# Substitutions in a nanobody against a DUF2141 protein

The target was a DUF2141 domain-containing protein from Alteromonadales.

Target sequence: MKRMTLLTTLSLAFASNIALANSVTFTIEQVKNDKGTILAQLFKGATNYKAGKAVSAQQVKAKQGSISITFNNLEPGEYAIRYFHDENNNGKLETNMFGMPTEGYGYSNNAKGNFGPADYNDMKFTVSTTPITTQSTVSY

Starting nanobody, numbered sequentially along the chain: EVQLVESGGGLVQAGGSLRLSCAASGSISKDYLMGWYRQAPGKQRVVVASITRDGSTAYSNSVKGRFTISRDNAKNTVYLQMNSLKPEDTAVYYCWLRDQWATRYWGQGTQVTVSS

Structure prediction before any mutation:
Amino acid sequence: MKRMTLLTTLSLAFASNIALANSVTFTIEQVKNDKGTILAQLFKGATNYKAGKAVSAQQVKAKQGSISITFNNLEPGEYAIRYFHDENNNGKLETNMFGMPTEGYGYSNNAKGNFGPADYNDMKFTVSTTPITTQSTVSY
Amino acid sequence: EVQLVESGGGLVQAGGSLRLSCAASGSISKDYLMGWYRQAPGKQRVVVASITRDGSTAYSNSVKGRFTISRDNAKNTVYLQMNSLKPEDTAVYYCWLRDQWATRYWGQGTQVTVSS
Repeated sequence: MKRMTLLTTLSLAFASNIALANSVTFTIEQVKNDKGTILAQLFKGATNYKAGKAVSAQQVKAKQGSISITFNNLEPGEYAIRYFHDENNNGKLETNMFGMPTEGYGYSNNAKGNFGPADYNDMKFTVSTTPITTQSTVSY
Repeated sequence: EVQLVESGGGLVQAGGSLRLSCAASGSISKDYLMGWYRQAPGKQRVVVASITRDGSTAYSNSVKGRFTISRDNAKNTVYLQMNSLKPEDTAVYYCWLRDQWATRYWGQGTQVTVSS
């Protein structure tokens, strides 16, 4: 007589994602001074970038020289970053009256725009199963 | 995504007037600066005028006194009144908008032709 009533442990089969496997550390080089903050937005895919729909945004204290921002818990895919140095903490990139930036700014992969925003295809980078590091040099 | 639609271009004799309009629409609800650039055939695109949401204006020297920029914030629309037009004002006129990220958006342009 066998009552092997199953002592099935409840396996919580978590498809646990390892957070460190799906992250990017974004290093911003040549920050001019310690004034204010750096504001950065992370976009997944070209459609979200064109729509201005960031999947993550961070604001960190500015530090002269080099500063790193880490975005965690990312699904695998293509991403892009834009950022600026908000020296006076007003939440917007200062420009002159003709719309030319007067504060530092930049994009992932050092992408540049021509009379408009940088092209997503020049900014994009891939997040997969291992942590990655990428960098950009601020334009002042 | 922001969309800009210009209107009001056309053919006009020297000394005449035109009024350009540019309506902004799309996902960005705030803008900080709007304006006009123009590009004459074979030339680089150059600034004409700009206006803030608060109504502060700036003009290039070549149009100061002849052109007036204004805006209607309720309609997200900017206007360029062009008086005393000269043949050298012949160009494609581009509306533009700059948001808080200094992303500049452009319209497709409207042709202005001033004949002598």

No experiments stand behind these structures or binding outcomes; all are computed predictions.

## Trial 1: Leu33→Phe + Ala58→Tyr

The Leu33→Phe + Ala58→Tyr variant seemed, by prediction, to bind less strongly than the starting design. Both substitutions added aromatic bulk, in CDR1 and CDR2 respectively. Neither design could be placed reliably on the target, so contacts could not explain the drop.

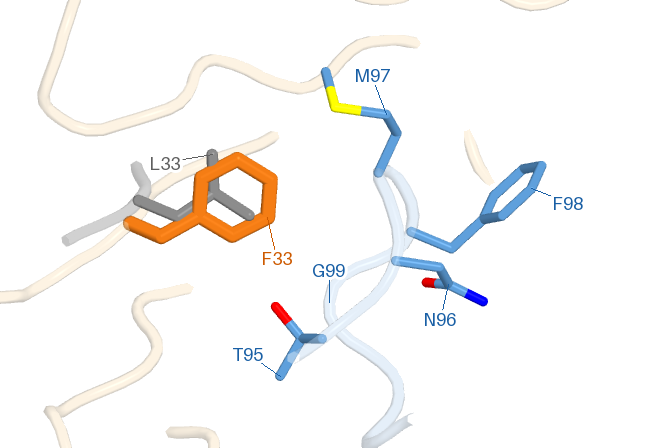
Leu33→Phe near target Met97 and Phe98, with the old side chain in gray, the new one in orange and target residues in blue. Dashes in these pictures mark polar contacts in a single prediction; the description keeps to bonds found in a majority of the models.

## Trial 2: Trp101→Leu + Ala102→Tyr

With Trp101→Leu + Ala102→Tyr on the binder, predicted binding went down against the starting design, which remained the running best. The pair removed a large aromatic ring from one CDR3 position and put another next door. The binding mode was still too uncertain to show which change mattered.

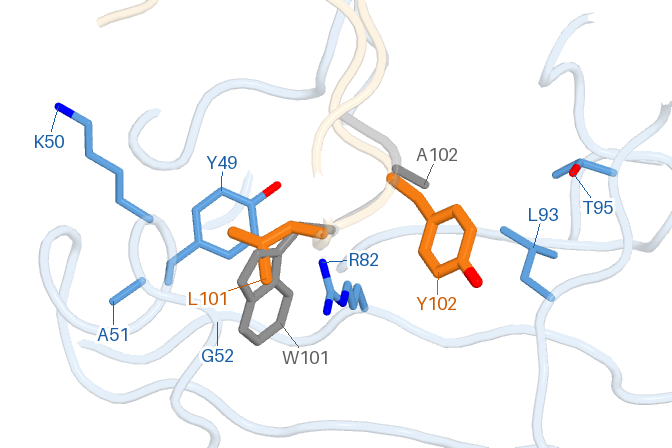
Trp101→Leu + Ala102→Tyr near target Tyr49, Arg82 and Leu93, with the old binder laid onto the new pose.

## Trial 3: Arg98→Ala

All told, the Arg98→Ala variant was predicted to bind more strongly, and it became the running best. The nanobody now settled into a credible pose, with Ala98 in CDR3 just grazing target Gly99.

Alanine made so little contact that the gain probably came from removing arginine. A long, charged side chain may have fitted poorly against the largely nonpolar target loop running from Met97 to Pro101.

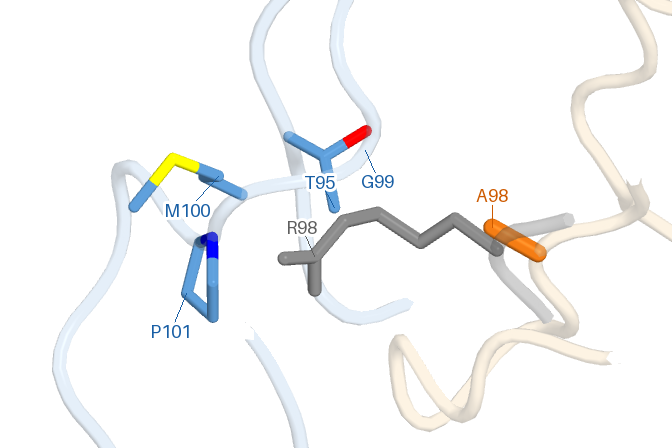
Arg98→Ala near target Gly99, Met100 and Pro101.

## Trial 4: Ser56→Gly + Ala58→Tyr

The binder was modified in CDR2 through Ser56→Gly + Ala58→Tyr, and its predicted affinity fell sharply. In the running best, Ser56 had made no consistent contact, while Ala58 had rested against target Met97.

The variant had no dependable pose. Tyrosine may have been too large for the space beside the methionine, or glycine may have loosened the loop. Ala58→Tyr had also been part of the loss in trial 1, but neither trial tested it alone.

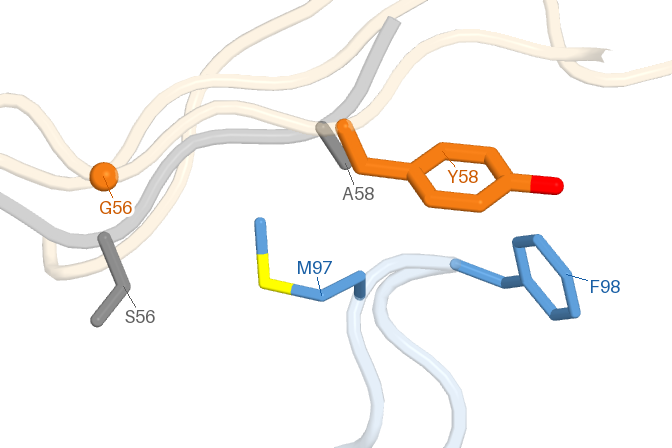
Ser56→Gly + Ala58→Tyr near target Met97 and Phe98.

## Trial 5: Asp31→Asn + Ile51→Pro + Thr57→Val + Tyr105→Trp

As for Asp31→Asn + Ile51→Pro + Thr57→Val + Tyr105→Trp, this variant was predicted to bind far more loosely. Binder Asp31 in CDR1 had lain against target Lys92, and binder Tyr105 in CDR3 had brushed target Lys50. The two CDR2 residues, Ile51 and Thr57, had made no lasting contact.

The pose became uncertain, leaving several suspects. Asparagine removed a negative charge beside a lysine, while proline, which restricts the backbone and lacks an amide hydrogen, may have distorted the start of CDR2.

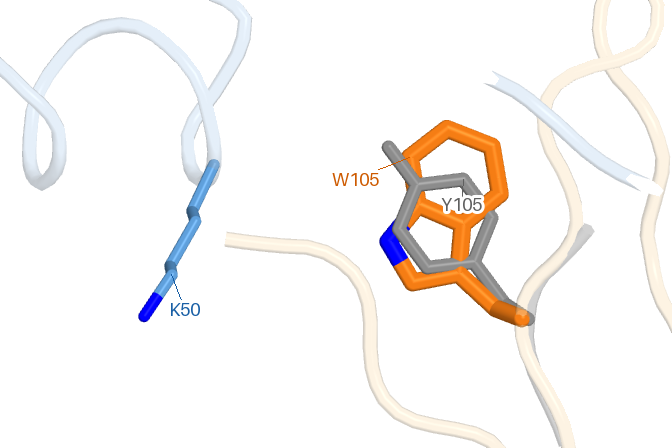
Tyr105→Trp near target Lys50, with the variant laid onto the earlier design's pose.

## Trial 6: Asp31→Glu + Ala102→Asp

In the predictions, the Asp31→Glu + Ala102→Asp variant appeared to bind much less strongly than the running best. Binder Asp31 had touched target Lys92, and binder Ala102 had nestled against target Leu93 and Pro101.

No trustworthy pose emerged. Glutamate kept the charge at position 31, whereas aspartate brought a charge to a hydrophobic contact, where shedding its water would be costly. That made Ala102→Asp the likelier cause, though it was not isolated.

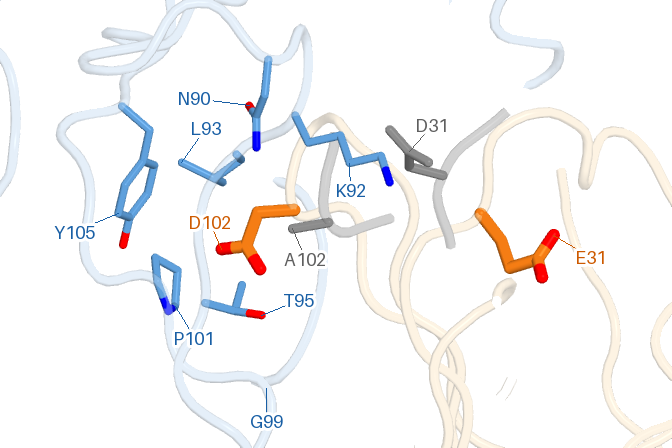
Asp31→Glu + Ala102→Asp near target Lys92, Leu93 and Pro101.

## Trial 7: Ser27→Thr

Ser27→Thr on the binder left predicted binding about flat, and serine stayed. Either residue at this CDR1 position only skimmed target Ala51, so the extra methyl group apparently had little to do. A backbone hydrogen bond between binder Glu1 and target Ala51 disappeared without an evident net cost.

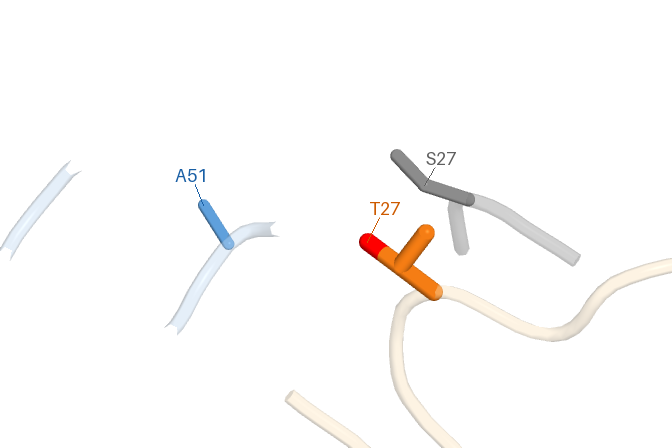
Ser27→Thr near target Ala51.

## Trial 8: Trp96→Leu + Thr103→Arg

Overall, the Trp96→Leu + Thr103→Arg variant was computed to bind far more weakly. In the binder's CDR3, Trp96 had pressed against target Phe98 and Gly99, and Thr103 against target Pro117.

The variant could not be positioned with confidence. Leucine offered less surface than tryptophan's broad ring, and arginine brought length and charge to a compact contact with proline. Either could have been responsible.

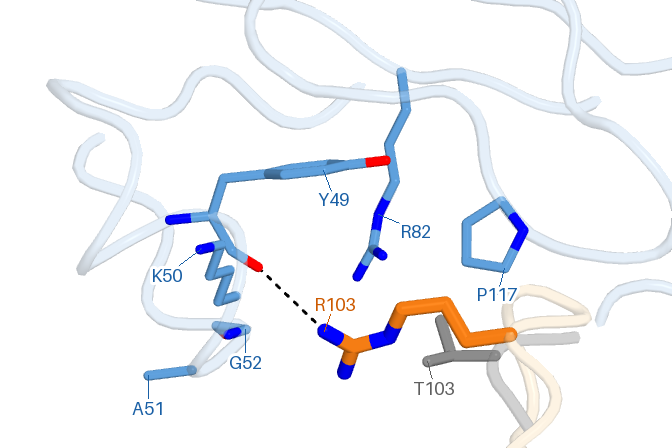
Thr103→Arg near target Tyr49, Arg82 and Pro117.

## Trial 9: Asp31→Val + Ser50→Phe

When the binder was changed through Asp31→Val + Ser50→Phe, its modelled affinity dropped steeply. Binder Ser50, in CDR2, had lightly touched target Met97, and the variant lacked a well-defined pose. Phenylalanine may have crowded that methionine, while valine gave up the charge that suited target Lys92. The Arg98→Ala design remained the running best.

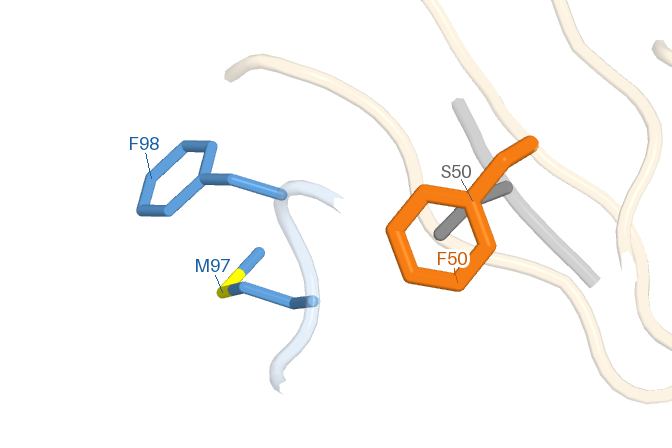
Ser50→Phe near target Met97 and Phe98.

## Trial 10: Ser50→Thr + Arg104→Trp

In the case of Ser50→Thr + Arg104→Trp, the binder was predicted to hold the target more tightly, and both substitutions were carried forward. Where serine had only grazed target Met97, threonine sat against it and hydrogen-bonded to its backbone.

In CDR3, Arg104 had hydrogen-bonded to the backbone of target Phe98 and Phe115. Tryptophan instead bonded to the backbone of target Gly99 and lay across target Gly99, Met100, Phe115 and Gly116. A flat ring with a hydrogen-bond donor plausibly suited these glycines, which leave their backbone accessible. Both positions gained packing, so neither could take sole credit.

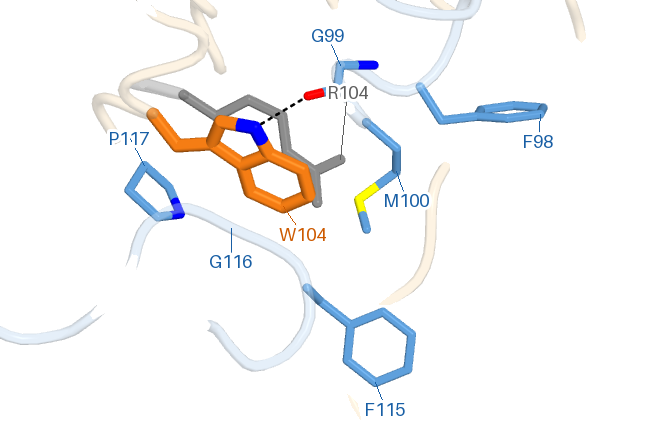
Arg104→Trp near target Gly99, Met100, Phe115 and Gly116.

## Trial 11: Arg53→Thr + Ser56→Arg

The Arg53→Thr + Ser56→Arg variant seemed, as modelled, to bind more strongly, and it became the running best. The contacts of these CDR2 residues did not explain why. Before and after, position 53 had no stable contact with the target, and position 56 only brushed target Met97.

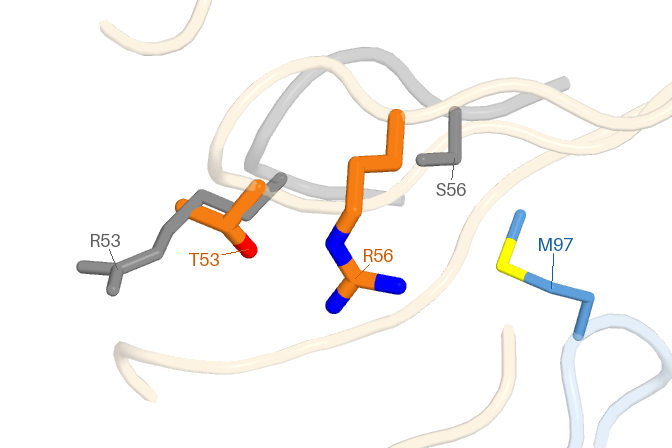
Arg53→Thr + Ser56→Arg, shown with target Met97.

## Trial 12: Thr50→Ser + Trp104→Ile

With Thr50→Ser + Trp104→Ile on the binder, predicted binding was far down against the running best, and neither change was kept. Serine preserved the hydrogen bond to the backbone of target Met97 and also lay against that residue.

Isoleucine, however, lost the hydrogen bond to target Gly99 and made only glancing contact with target Gly99, Phe115, Gly116 and Pro117. This pointed to binder position 104 as the main source of the loss, and suggested that hydrophobicity alone could not replace tryptophan's reach and donor group.

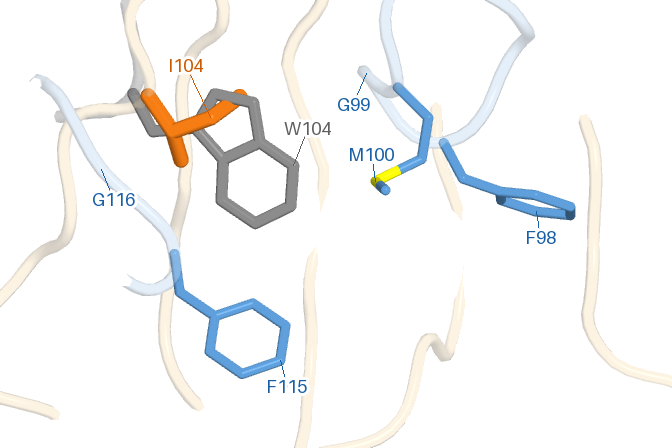
Trp104→Ile near target Gly99, Met100, Phe115 and Gly116.

## Trial 13: Gln100→Asp + Thr103→Val

Taken together, Gln100→Asp + Thr103→Val gave stronger predicted binding, and both CDR3 substitutions were kept. The contacts stayed the same: binder position 100 lay against target Lys92 and shared a backbone hydrogen bond with target Leu93, while binder position 103 rested on target Pro117.

Aspartate may have complemented the lysine's charge, and valine may have suited the nonpolar proline ring, but the contacts could not confirm either idea.

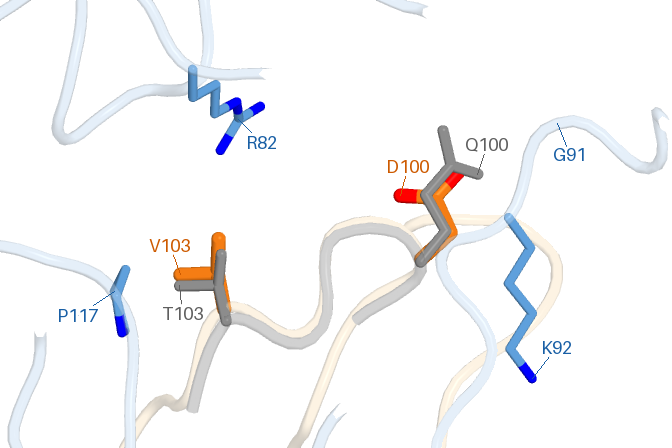
Gln100→Asp + Thr103→Val near target Arg82, Lys92 and Pro117.

## Trial 14: Thr57→Ile + Asp100→Glu

The binder was altered through Thr57→Ile + Asp100→Glu, and its predicted affinity held roughly steady, so the running best was unchanged. Isoleucine, like threonine, made only slight contact with target Met97. Glutamate kept aspartate's charge, its contact with target Lys92 and its backbone bond to target Leu93, suggesting some tolerance for side-chain length there.

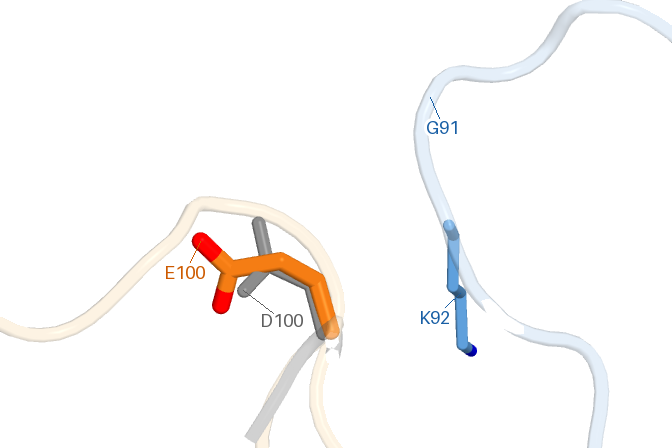
Asp100→Glu near target Gly91 and Lys92.

## Trial 15: Ser29→Pro + Lys30→Ser + Tyr32→Asn + Val103→Gln

As for Ser29→Pro + Lys30→Ser + Tyr32→Asn + Val103→Gln, the prediction was tighter binding, and all four were retained. Binder Gln103 kept valine's contact with target Pro117 and added a hydrogen bond to target Tyr49. Elsewhere, binder Thr50 regained close contact with target Met97.

Glutamine's longer, polar side chain offered the most visible explanation. The three CDR1 positions made no persistent contact before or after, but they could have helped by reshaping their loop.

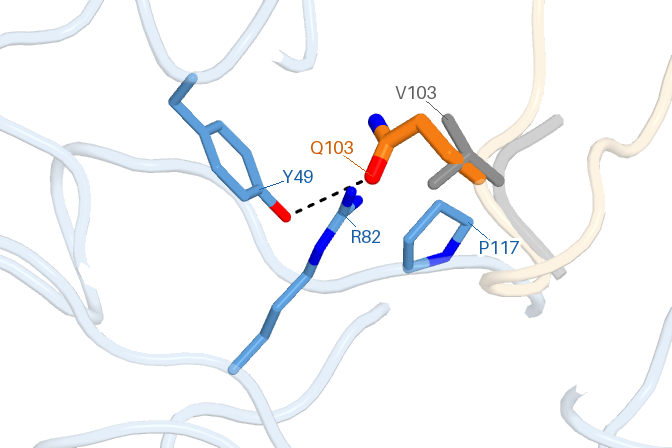
Val103→Gln near target Tyr49, Arg82 and Pro117.

## The final design and what the target favors

The trial 15 variant was the overall best, with a confidently modelled interface and far stronger predicted binding than the start. It carried Ser29→Pro + Lys30→Ser + Tyr32→Asn + Ser50→Thr + Arg53→Thr + Ser56→Arg + Arg98→Ala + Gln100→Asp + Thr103→Gln + Arg104→Trp.

Final sequence: EVQLVESGGGLVQAGGSLRLSCAASGSIPSDNLMGWYRQAPGKQRVVVATITTDGRTAYSNSVKGRFTISRDNAKNTVYLQMNSLKPEDTAVYYCWLADDWAQWYWGQGTQVTVSS

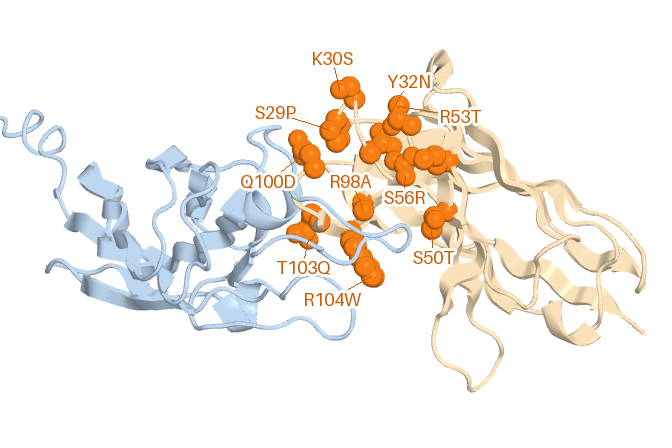
The final complex, with the target in pale blue, the binder in pale orange and side chains that differ from the start as orange spheres.

The predictions favored a binder that wrapped the target's Met97–Met100 loop. Binder Leu33, Val47, Thr52, Ala58 and Trp96 supplied packing, while binder Tyr37 and Thr50 hydrogen-bonded to its backbone. The preferred design had a small residue at binder position 98, the only gain traced to a single substitution, a small hydroxyl side chain at 50, and tryptophan at 104, bridging to target Phe115–Pro117.

Around that core, they favored acidic residues at binder positions 31 and 100 beside target Lys92, with Asp31 forming a salt bridge. Alanine at binder position 102 fitted against target Leu93, and glutamine at 103 reached target Tyr49. Binder Trp101 covered a patch of target strands formed by Leu39–Gln41 and Arg82–Phe84.

The changes to avoid were less certain, since each came with other substitutions. The predictions leaned against bulky aromatics at binder positions 50 and 58, proline at 51, a negative charge at 102, arginine at 103, replacing Asp31, and trading the tryptophans at 96, 101 or 104 for smaller aliphatic side chains.